# Reading an Interface: An Antibody Fv on the Sulfur Carrier Protein ThiS

The antibody Fv studied here covers a face of its target where strands run into loops. Oily side chains, charged side chains and exposed backbone lie close together on it, so neighbouring binder positions can need very different chemistry. The target is ThiS from Gammaproteobacteria, a small protein that carries sulfur for thiamin synthesis.

Every structure and every effect on binding described below is a model's prediction, presumably a reasonable guess, and none has been measured.

Target sequence, ThiS: MDIIVNGKPHKTNEKCTISQLLADLGMHATHIAVEVNMTVVSRSQHSQFVLSQHDRVEIIQAVGGG

Starting design, VH and VL: VH: EVQLVESGGGLVQPGGSLRLSCAASGYTISDHLTHWVRQAPGKGLEWVARVLGSVSNTSYNQKFKGRFTLSVDNSKNTAYLQMNSLRAEDTAVYYCARGALEWWGQGTLVTVSS VL: DIQMTQSPSSLSASVGDRVTITCRSSQSIYGSSYPLQVHWYQQKPGKAPKLLIYTTSRLQSGVPSRFSGSGSGTDFTLTISSLQPEDFATYFCSQYYNSLLTFGQGTKVEIK

Predicted structure:
């Protein structure tokens, strides 16, 4: 399955969730936001949200002591 | 119901400043992308910037970087567009929109004229 | 930056006509394996735009099924299968890549 993450291509397994993607990328920061195709997916939904072919994922970490 | 309401438009002299507001209701503004999009009279749509308030992350059309600043006040559930050093070509209707631009406000008119 | 060029800039059509509007991107991101996702909007005079099609081909809730979208490489189309009186408007495409959004210049659909 082909997706774009932060402007760069990624190949993933079919039925890859946002949680699985973050784990595969080693992203364990406590203050991150994820948007898929311009739609923010809440953190409580990350383990349930299944990515689709050609999804555009933006993984955004909080800036500063916010 | 989801609603976005822009305000703060008006007549301003060249070189002046203006702050536009985008008041959200029916959802928490910082949980979604908020965009500003403008349209000059008789012209097309031009994207200005977007903010994701939950992580204080902004992205600007490079054309406006340095003159326009986007921010969010969570206590008022409102996004702001601060516009400085305004020029005649900044005359437009300014819209705010949410997410994939599926929800739009009504727009607020900014006129920059002597 | 990705530029989006719409064609035509305007067209005249009659009720019942099939109408096709195109957007072309200035570049293909990572070839055909990673196509752009293009959104389509309708705008009537004095009104805010309304989302019609998202992610190239997905119909927004409440939008009539006569609207459809497709894309191939750098070329994307909005099709109205049978034009209705309420469809006379200006149509815009957009794309969002790497946190930057760009619009096409618009296509005005007028009554013949």
């Amino acid at each position: 399955m082909d997706i774009i993450v932060n402007g760069k291509p990624h190949k993933t397994n079919e039925k890859c969730t946002i949680s699985q993607l973050l784990a595969d990328l080693g992203m364990h920061a406590t203050h991150i936001a994820v948007e898929v195709n311009m739609t923010v997916v809440s953190r409580s939904q990350h383990s349930q949200f299944v990515l689709s072919q050609h999804d555009r994922v933006e993984i955004i970490q909080a800036v500063g002591g916010g | 119901e989801v609603q976005l309401v822009e305000s703060g438009g008006g007549l301003v002299q060249p070189g002046g400043s203006l702050r536009l507001s985008c008041a959200a209701s029916g959802y928490t503004i910082s949980d979604h992308l908020t965009h500003w999009v403008r349209q000059a009279p008789g012209k097309g749509l031009e994207w200005v910037a977007r903010v994701l308030g939950s992580v204080s992350n902004t992205s600007y059309n490079q054309k406006f970087k340095g003159r326009f600043t986007l921010s969010v006040d969570n206590s008022k559930n409102t996004a702001y567009l601060q516009m400085n050093s305004l020029r005649a070509e900044d005359t437009a209707v300014y819209y705010c929109a949410r997410g994939a631009l599926e929800w739009w406000g009504q727009g607020t008119l900014v006129t920059v004229s002597s | 930056d990705i530029q989006m060029t719409q064609s035509p800039s305007s067209l005249s059509a009659s009720v019942g006509d099939r109408v096709t509007i195109t957007c072309r991107s200035s570049q293909s991101i990572y070839g055909s394996s990673y196509p752009l996702q293009v959104h389509w909007y309708q705008q009537k005079p004095g009104k805010a735009p309304k989302l019609l099609i998202y992610t190239t081909s997905r119909l927004q809730s409440g939008v009539p099924s006569r609207f459809s979208g497709s894309g191939s490489g750098t070329d994307f189309t909005l099709t109205i299968s049978s034009l209705q009186p309420e469809d006379f408007a200006t149509y815009f495409c957009s794309q969002y890549y790497n946190s930057l959004l760009t619009f096409g210049q618009g296509t005005k659909v007028e009554i013949k």

Residues are counted sequentially along each chain. In the starting design, VH covers the oily part of the site: L33 packs against target E35 and M38, L52 against V40, and V55 against I32, A33, I60 and A62. VL brings more polar contacts. Its Y30 and Y34 lie over the strand and loop from D2 to P9, Y96 reaches E35 and M38, and S99 hydrogen-bonds to E58. Each mutant below is built from the best design so far and compared with it.

## VH S54Y and VH A100G

The mutant combining S54Y in CDR-H2 with A100G in CDR-H3 is expected to reduce affinity greatly, so the starting design stays. S54 makes only slight contact with target A33, while A100 packs on M38. The mutant has no reliably predicted placement, so its new contacts can't be read. Glycine removes the small side chain that met M38, but the pairing leaves open which mutation does the harm.

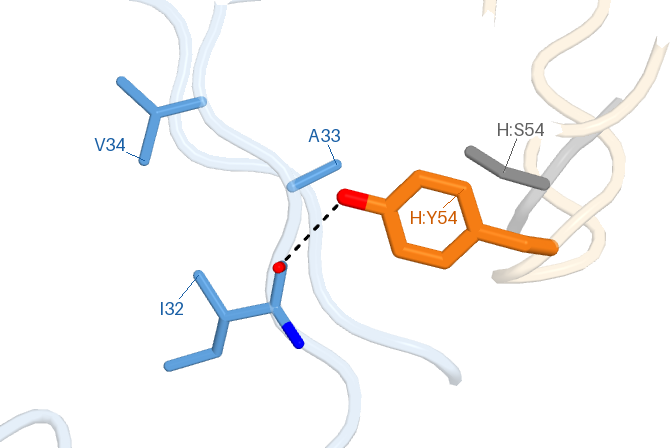
VH S54Y, with the old side chain in gray, the new one in orange and target residues I32, A33 and V34 in blue. These views use one predicted model apiece and draw its polar contacts as dashes; the description keeps to bonds found in a majority of the models.

## VH L33F and VL L101F

With L33F in CDR-H1 and L101F in CDR-L3, predicted affinity is lower, and the starting design is kept. Both leucines pack on target M38, and VH L33 also touches E35. The model gives no dependable pose for the phenylalanines. One or both of the larger rings may fit poorly around M38, though the two effects can't be separated.

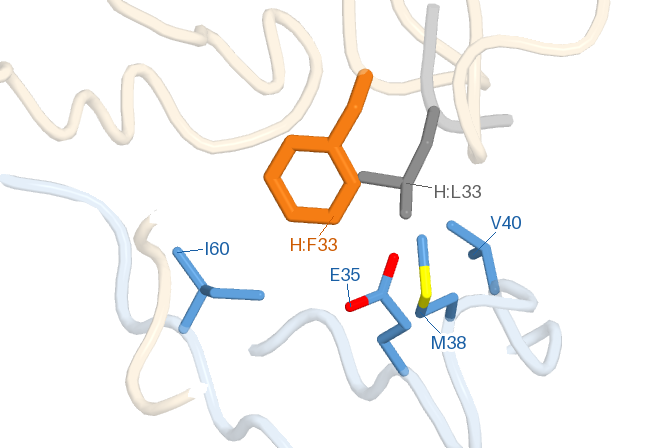
VH L33F beside target residues E35, M38, V40 and I60.

## VH L33I and VL Y96H

This mutant joins L33I in CDR-H1 to Y96H in CDR-L3, and its predicted affinity is far lower. The starting design remains the best design so far. Y96 packs on target E35 and M38, hydrogen-bonds to E35, and uses its backbone to hydrogen-bond to R56. L33 shares the contacts with E35 and M38. Two neighbouring contacts change at once, and the predicted pose becomes uncertain, so this mutant alone can't assign the loss.

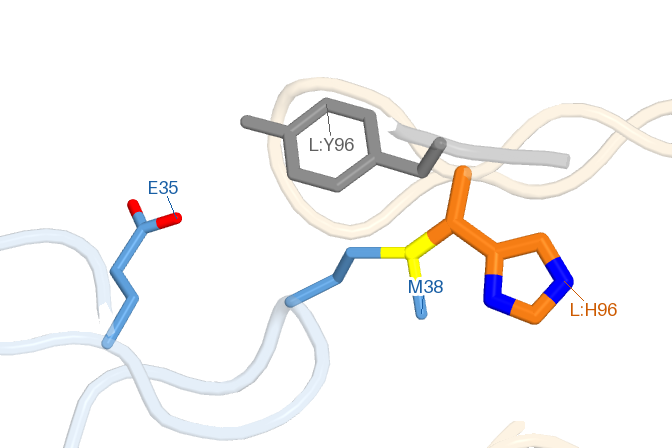
VL Y96H, from the mutant that also carries VH L33I, beside target residues E35 and M38.

## VL Y96H

Alone, Y96H in CDR-L3 is still expected to reduce affinity, so the mutation is not carried forward. This isolates one part of the previous mutant: losing the tyrosine is enough to lower the prediction. Histidine is also aromatic, but it is smaller and probably covers E35 and M38 less well. With no trustworthy pose for the mutant, that remains an inference.

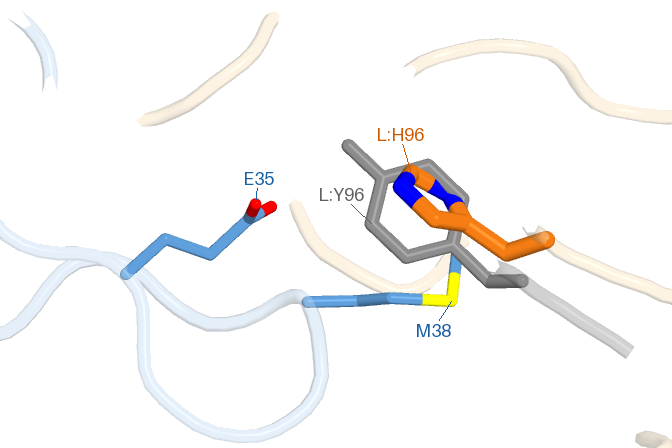
VL Y96H as a single mutation, beside target residues E35 and M38.

## VH L33W

Predicted affinity is lower for L33W in CDR-H1, and the starting design stays in place. Here the leucine that packs on target E35 and M38 changes by itself. Tryptophan is oily too, but much larger, and may be too bulky for the space. The model does not settle on a pose that would show where the new ring goes.

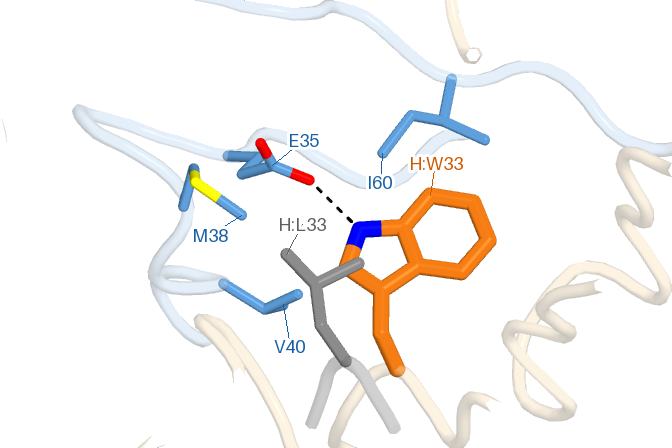
VH L33W beside target residues E35, M38, V40 and I60.

## VL Y30A and VL Y34K

Changing two CDR-L1 tyrosines, Y30A and Y34K, is expected to reduce affinity, and neither mutation is kept. Y30 packs on target K8 and P9 and its side chain hydrogen-bonds to the backbone of G7. Y34 packs on D2, I3, I4 and P9 and hydrogen-bonds to D2. The mutant removes both aromatic rings, which probably costs packing, although its own pose is unclear. The lysine's charge could suit D2, but any such benefit does not rescue the pair.

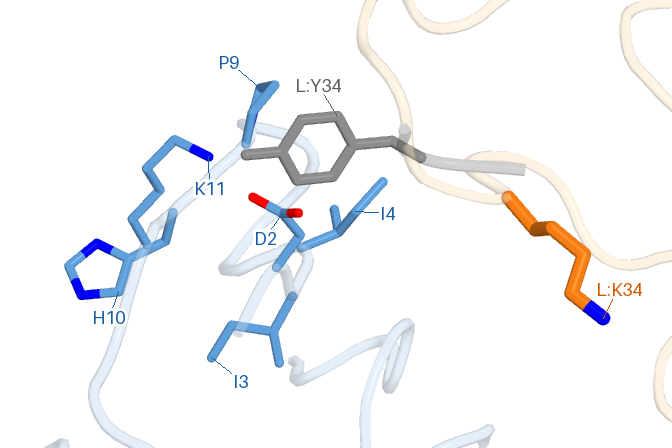
VL Y34K beside target residues D2, I3, I4, P9, H10 and K11.

## VL Y96R and VL S99L

For the CDR-L3 pair Y96R and S99L, predicted affinity is far lower, leaving the starting design in the lead. Y96 loses its aromatic ring, and S99 loses the hydroxyl that can hydrogen-bond to target E58. Leucine cannot replace that polar contact, a likely part of the problem. No firm pose is available, and the share due to each mutation is unknown.

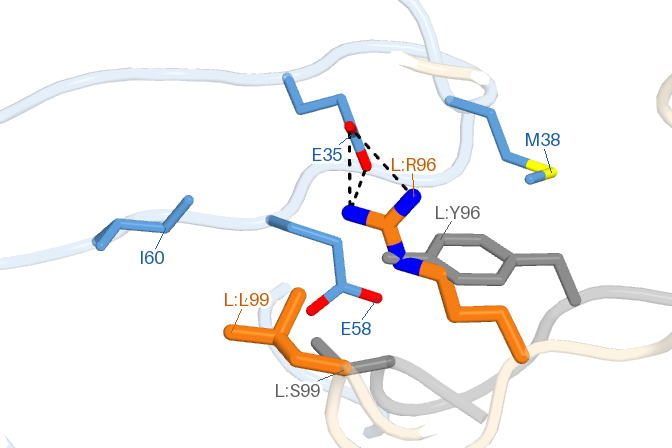
VL Y96R and S99L beside target residues E35, M38, E58 and I60.

## VL H39Q and VL N98R

The mutant with H39Q in CDR-L1 and N98R in CDR-L3 is expected to enhance affinity greatly, and it becomes the best design so far. Q39 only grazes target M38, where H39 packed on it. N98 offers a backbone hydrogen bond to E58; R98 instead packs on G7. The longer arginine side chain may help by reaching G7, but these modest changes do not fully explain so large a gain, nor show which mutation drives it.

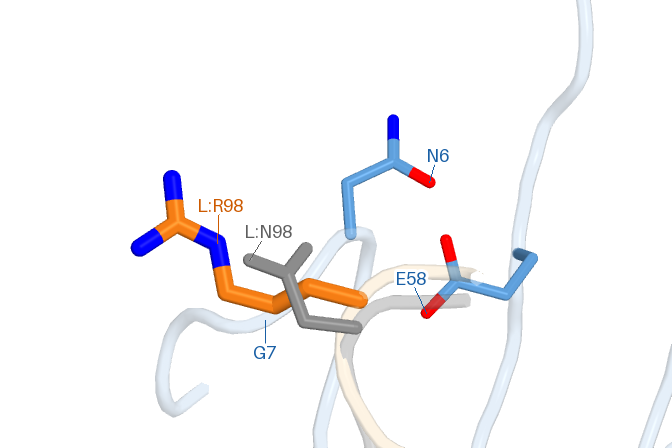
VL N98R beside target residues N6, G7 and E58.

## VH V55A

V55A in CDR-H2 is expected to reduce affinity greatly, so V55 is retained in the best design so far, along with VL Q39 and R98. The valine packs on target I32, A33, I60 and A62, and its backbone hydrogen-bonds to that of V63. Alanine is smaller and probably fills this oily patch less well. The mutant's placement is too uncertain to check this directly.

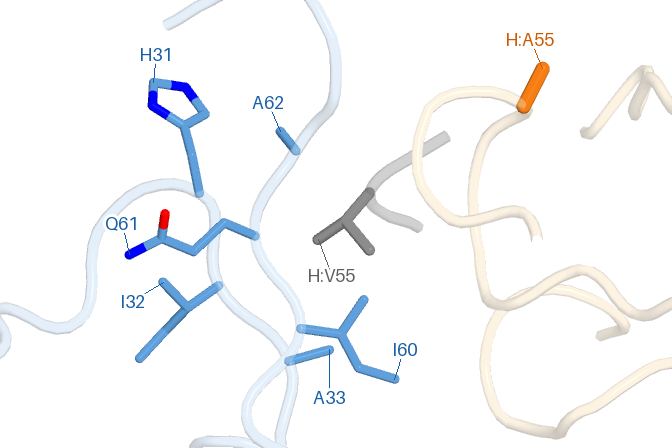
VH V55A, laid onto the earlier design's pose, beside target residues H31, I32, A33, I60, Q61 and A62.

## VH L52A and VH G99P

Predicted affinity is far lower when L52A in CDR-H2 is combined with G99P in CDR-H3, and the best design so far is unchanged. L52 packs on target V40 and I60; G99 comes only lightly near M38. Alanine offers less oily surface than leucine, a plausible cost. Proline also stiffens the loop, however, and without a confident pose the two effects stay entangled.

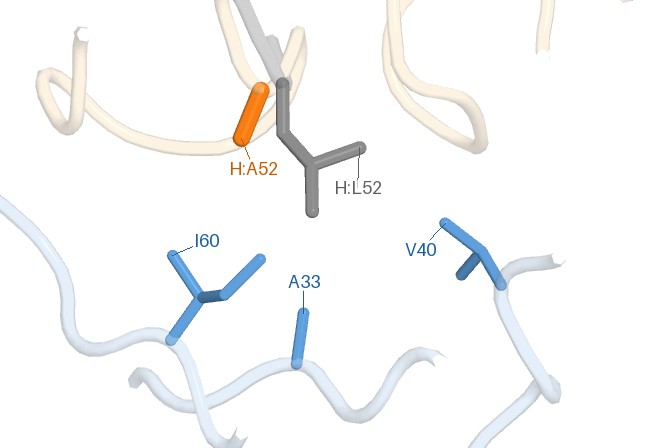
VH L52A, laid onto the earlier design's pose, beside target residues A33, V40 and I60.

## VH G99K

As a single mutation in CDR-H3, G99K is expected to reduce affinity greatly, and G99 is kept. Glycine has no side chain and makes only a light contact with target M38. Lysine adds a long, charged chain, for which there may be little room. Its actual position can't be judged from the unsettled prediction.

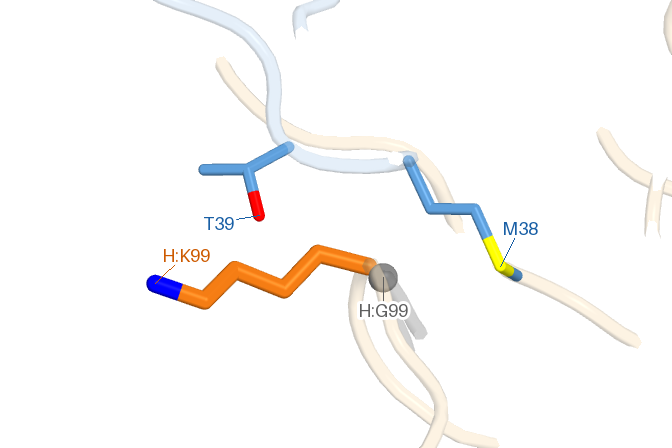
VH G99K beside target residues M38 and T39.

## VL S99R

S99R in CDR-L3 is expected to enhance affinity greatly, and this mutant becomes the best design so far. In the design it replaces, S99 hardly contacts target E58. R99 packs on E58 and I60, forms a salt bridge with E58, and hydrogen-bonds through its side chain to the backbone of I59. Opposite charges offer a likely reason for the gain. Elsewhere, VH R50 gains a salt bridge with E35 and VL L101 packs on M38, while VH V55 loses its contact with I32.

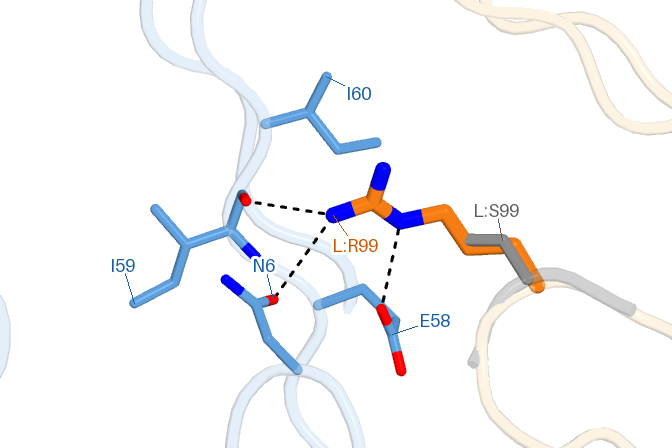
VL S99R beside target residues N6, E58, I59 and I60.

## VH V55I and VL P35L

With V55I in CDR-H2 and P35L in CDR-L1, predicted affinity is lower, so both original residues stay. I55 keeps the valine's packing on target A33, I60 and A62. P35, by contrast, packs on H54 and makes a backbone hydrogen bond to R56, whereas L35 only brushes R56. VL R99 also loses its hydrogen bond to I59's backbone, and a new salt bridge from VL R58 to D55 does not offset the overall decline. The lost contacts at P35 may contribute, but the pair does not isolate them.

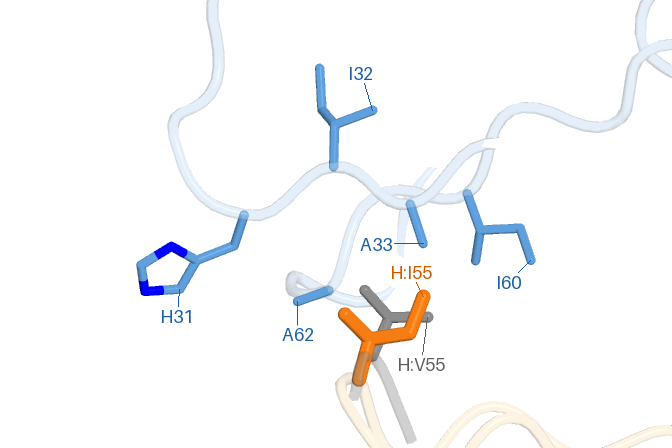
VH V55I beside target residues H31, I32, A33, I60 and A62.

## VL R58T

R58T in CDR-L2 leaves predicted affinity essentially unchanged, and R58 remains in the best design so far. The arginine has only a faint contact with target S52, and T58 has no lasting contact with the target. Little is there to lose, which probably explains the flat result.

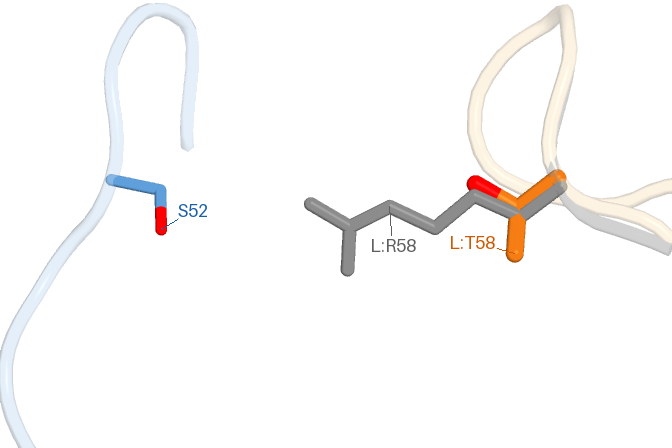
VL R58T beside target residue S52.

## VL Q39F and VL R99H

Q39F in CDR-L1 and R99H in CDR-L3 together are expected to reduce affinity, so neither is adopted. F39 gains packing on target M38, where Q39 makes little contact. H99 still packs on E58 and I60 and hydrogen-bonds to E58, but the salt bridge and the hydrogen bond to I59's backbone are gone. Histidine's weaker positive charge is a likely cost, though Q39F may also contribute.

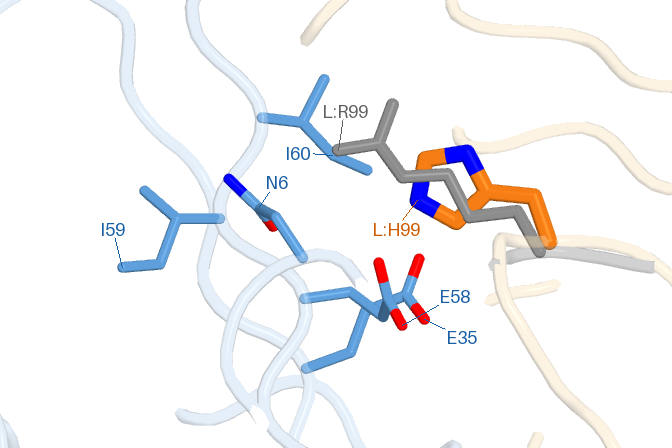
VL R99H beside target residues N6, E35, E58, I59 and I60.

## VH A100N

For A100N in CDR-H3, predicted affinity is about the same, and A100 is kept. Both alanine and asparagine pack on target M38. The preserved contact fits the lack of change: asparagine's added polarity brings no visible advantage.

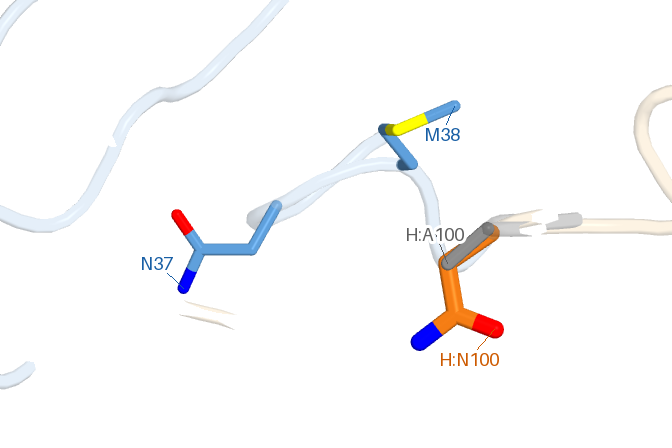
VH A100N beside target residues N37 and M38.

## The final design

The best design overall carries three mutations, all in VL: H39Q, N98R and S99R. Its predicted affinity is far higher than that of the starting design, and its interface is confidently modelled.

Final design, VH and VL: VH: EVQLVESGGGLVQPGGSLRLSCAASGYTISDHLTHWVRQAPGKGLEWVARVLGSVSNTSYNQKFKGRFTLSVDNSKNTAYLQMNSLRAEDTAVYYCARGALEWWGQGTLVTVSS VL: DIQMTQSPSSLSASVGDRVTITCRSSQSIYGSSYPLQVQWYQQKPGKAPKLLIYTTSRLQSGVPSRFSGSGSGTDFTLTISSLQPEDFATYFCSQYYRRLLTFGQGTKVEIK

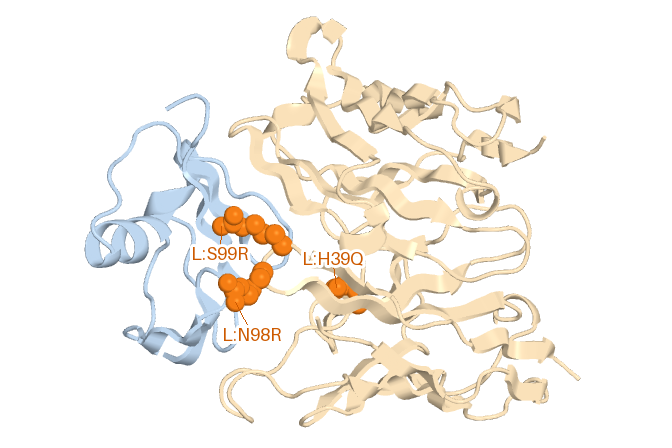
The whole final complex, with the target in pale blue, the binder in pale orange and side chains that differ from the start as orange spheres.

## What this target wants from a binder

The predictions favor a snug, oily VH surface. V55 should stay larger than alanine; isoleucine keeps its main contacts, but was tested only alongside P35L. L33 is best left as leucine: tryptophan lowers the prediction alone, while phenylalanine and isoleucine do so only in pairs. L52 appears useful against V40, although its alanine mutant also changed G99. G99 itself should stay small, since lysine there is strongly disfavored. A100 tolerates asparagine.

On VL, Y96 deserves protection for its contacts with E35 and M38. Y30 and Y34 look valuable as a pair, but their separate contributions are unknown. The clearest opportunity is position 99, where arginine's positive charge meets E58. Leucine and histidine there appear only in weaker pairs, so their individual costs are uncertain. Arginine at 98 with glutamine at 39 is favored as a combination. R58 matters little, and P35 is best kept until its change is tested alone.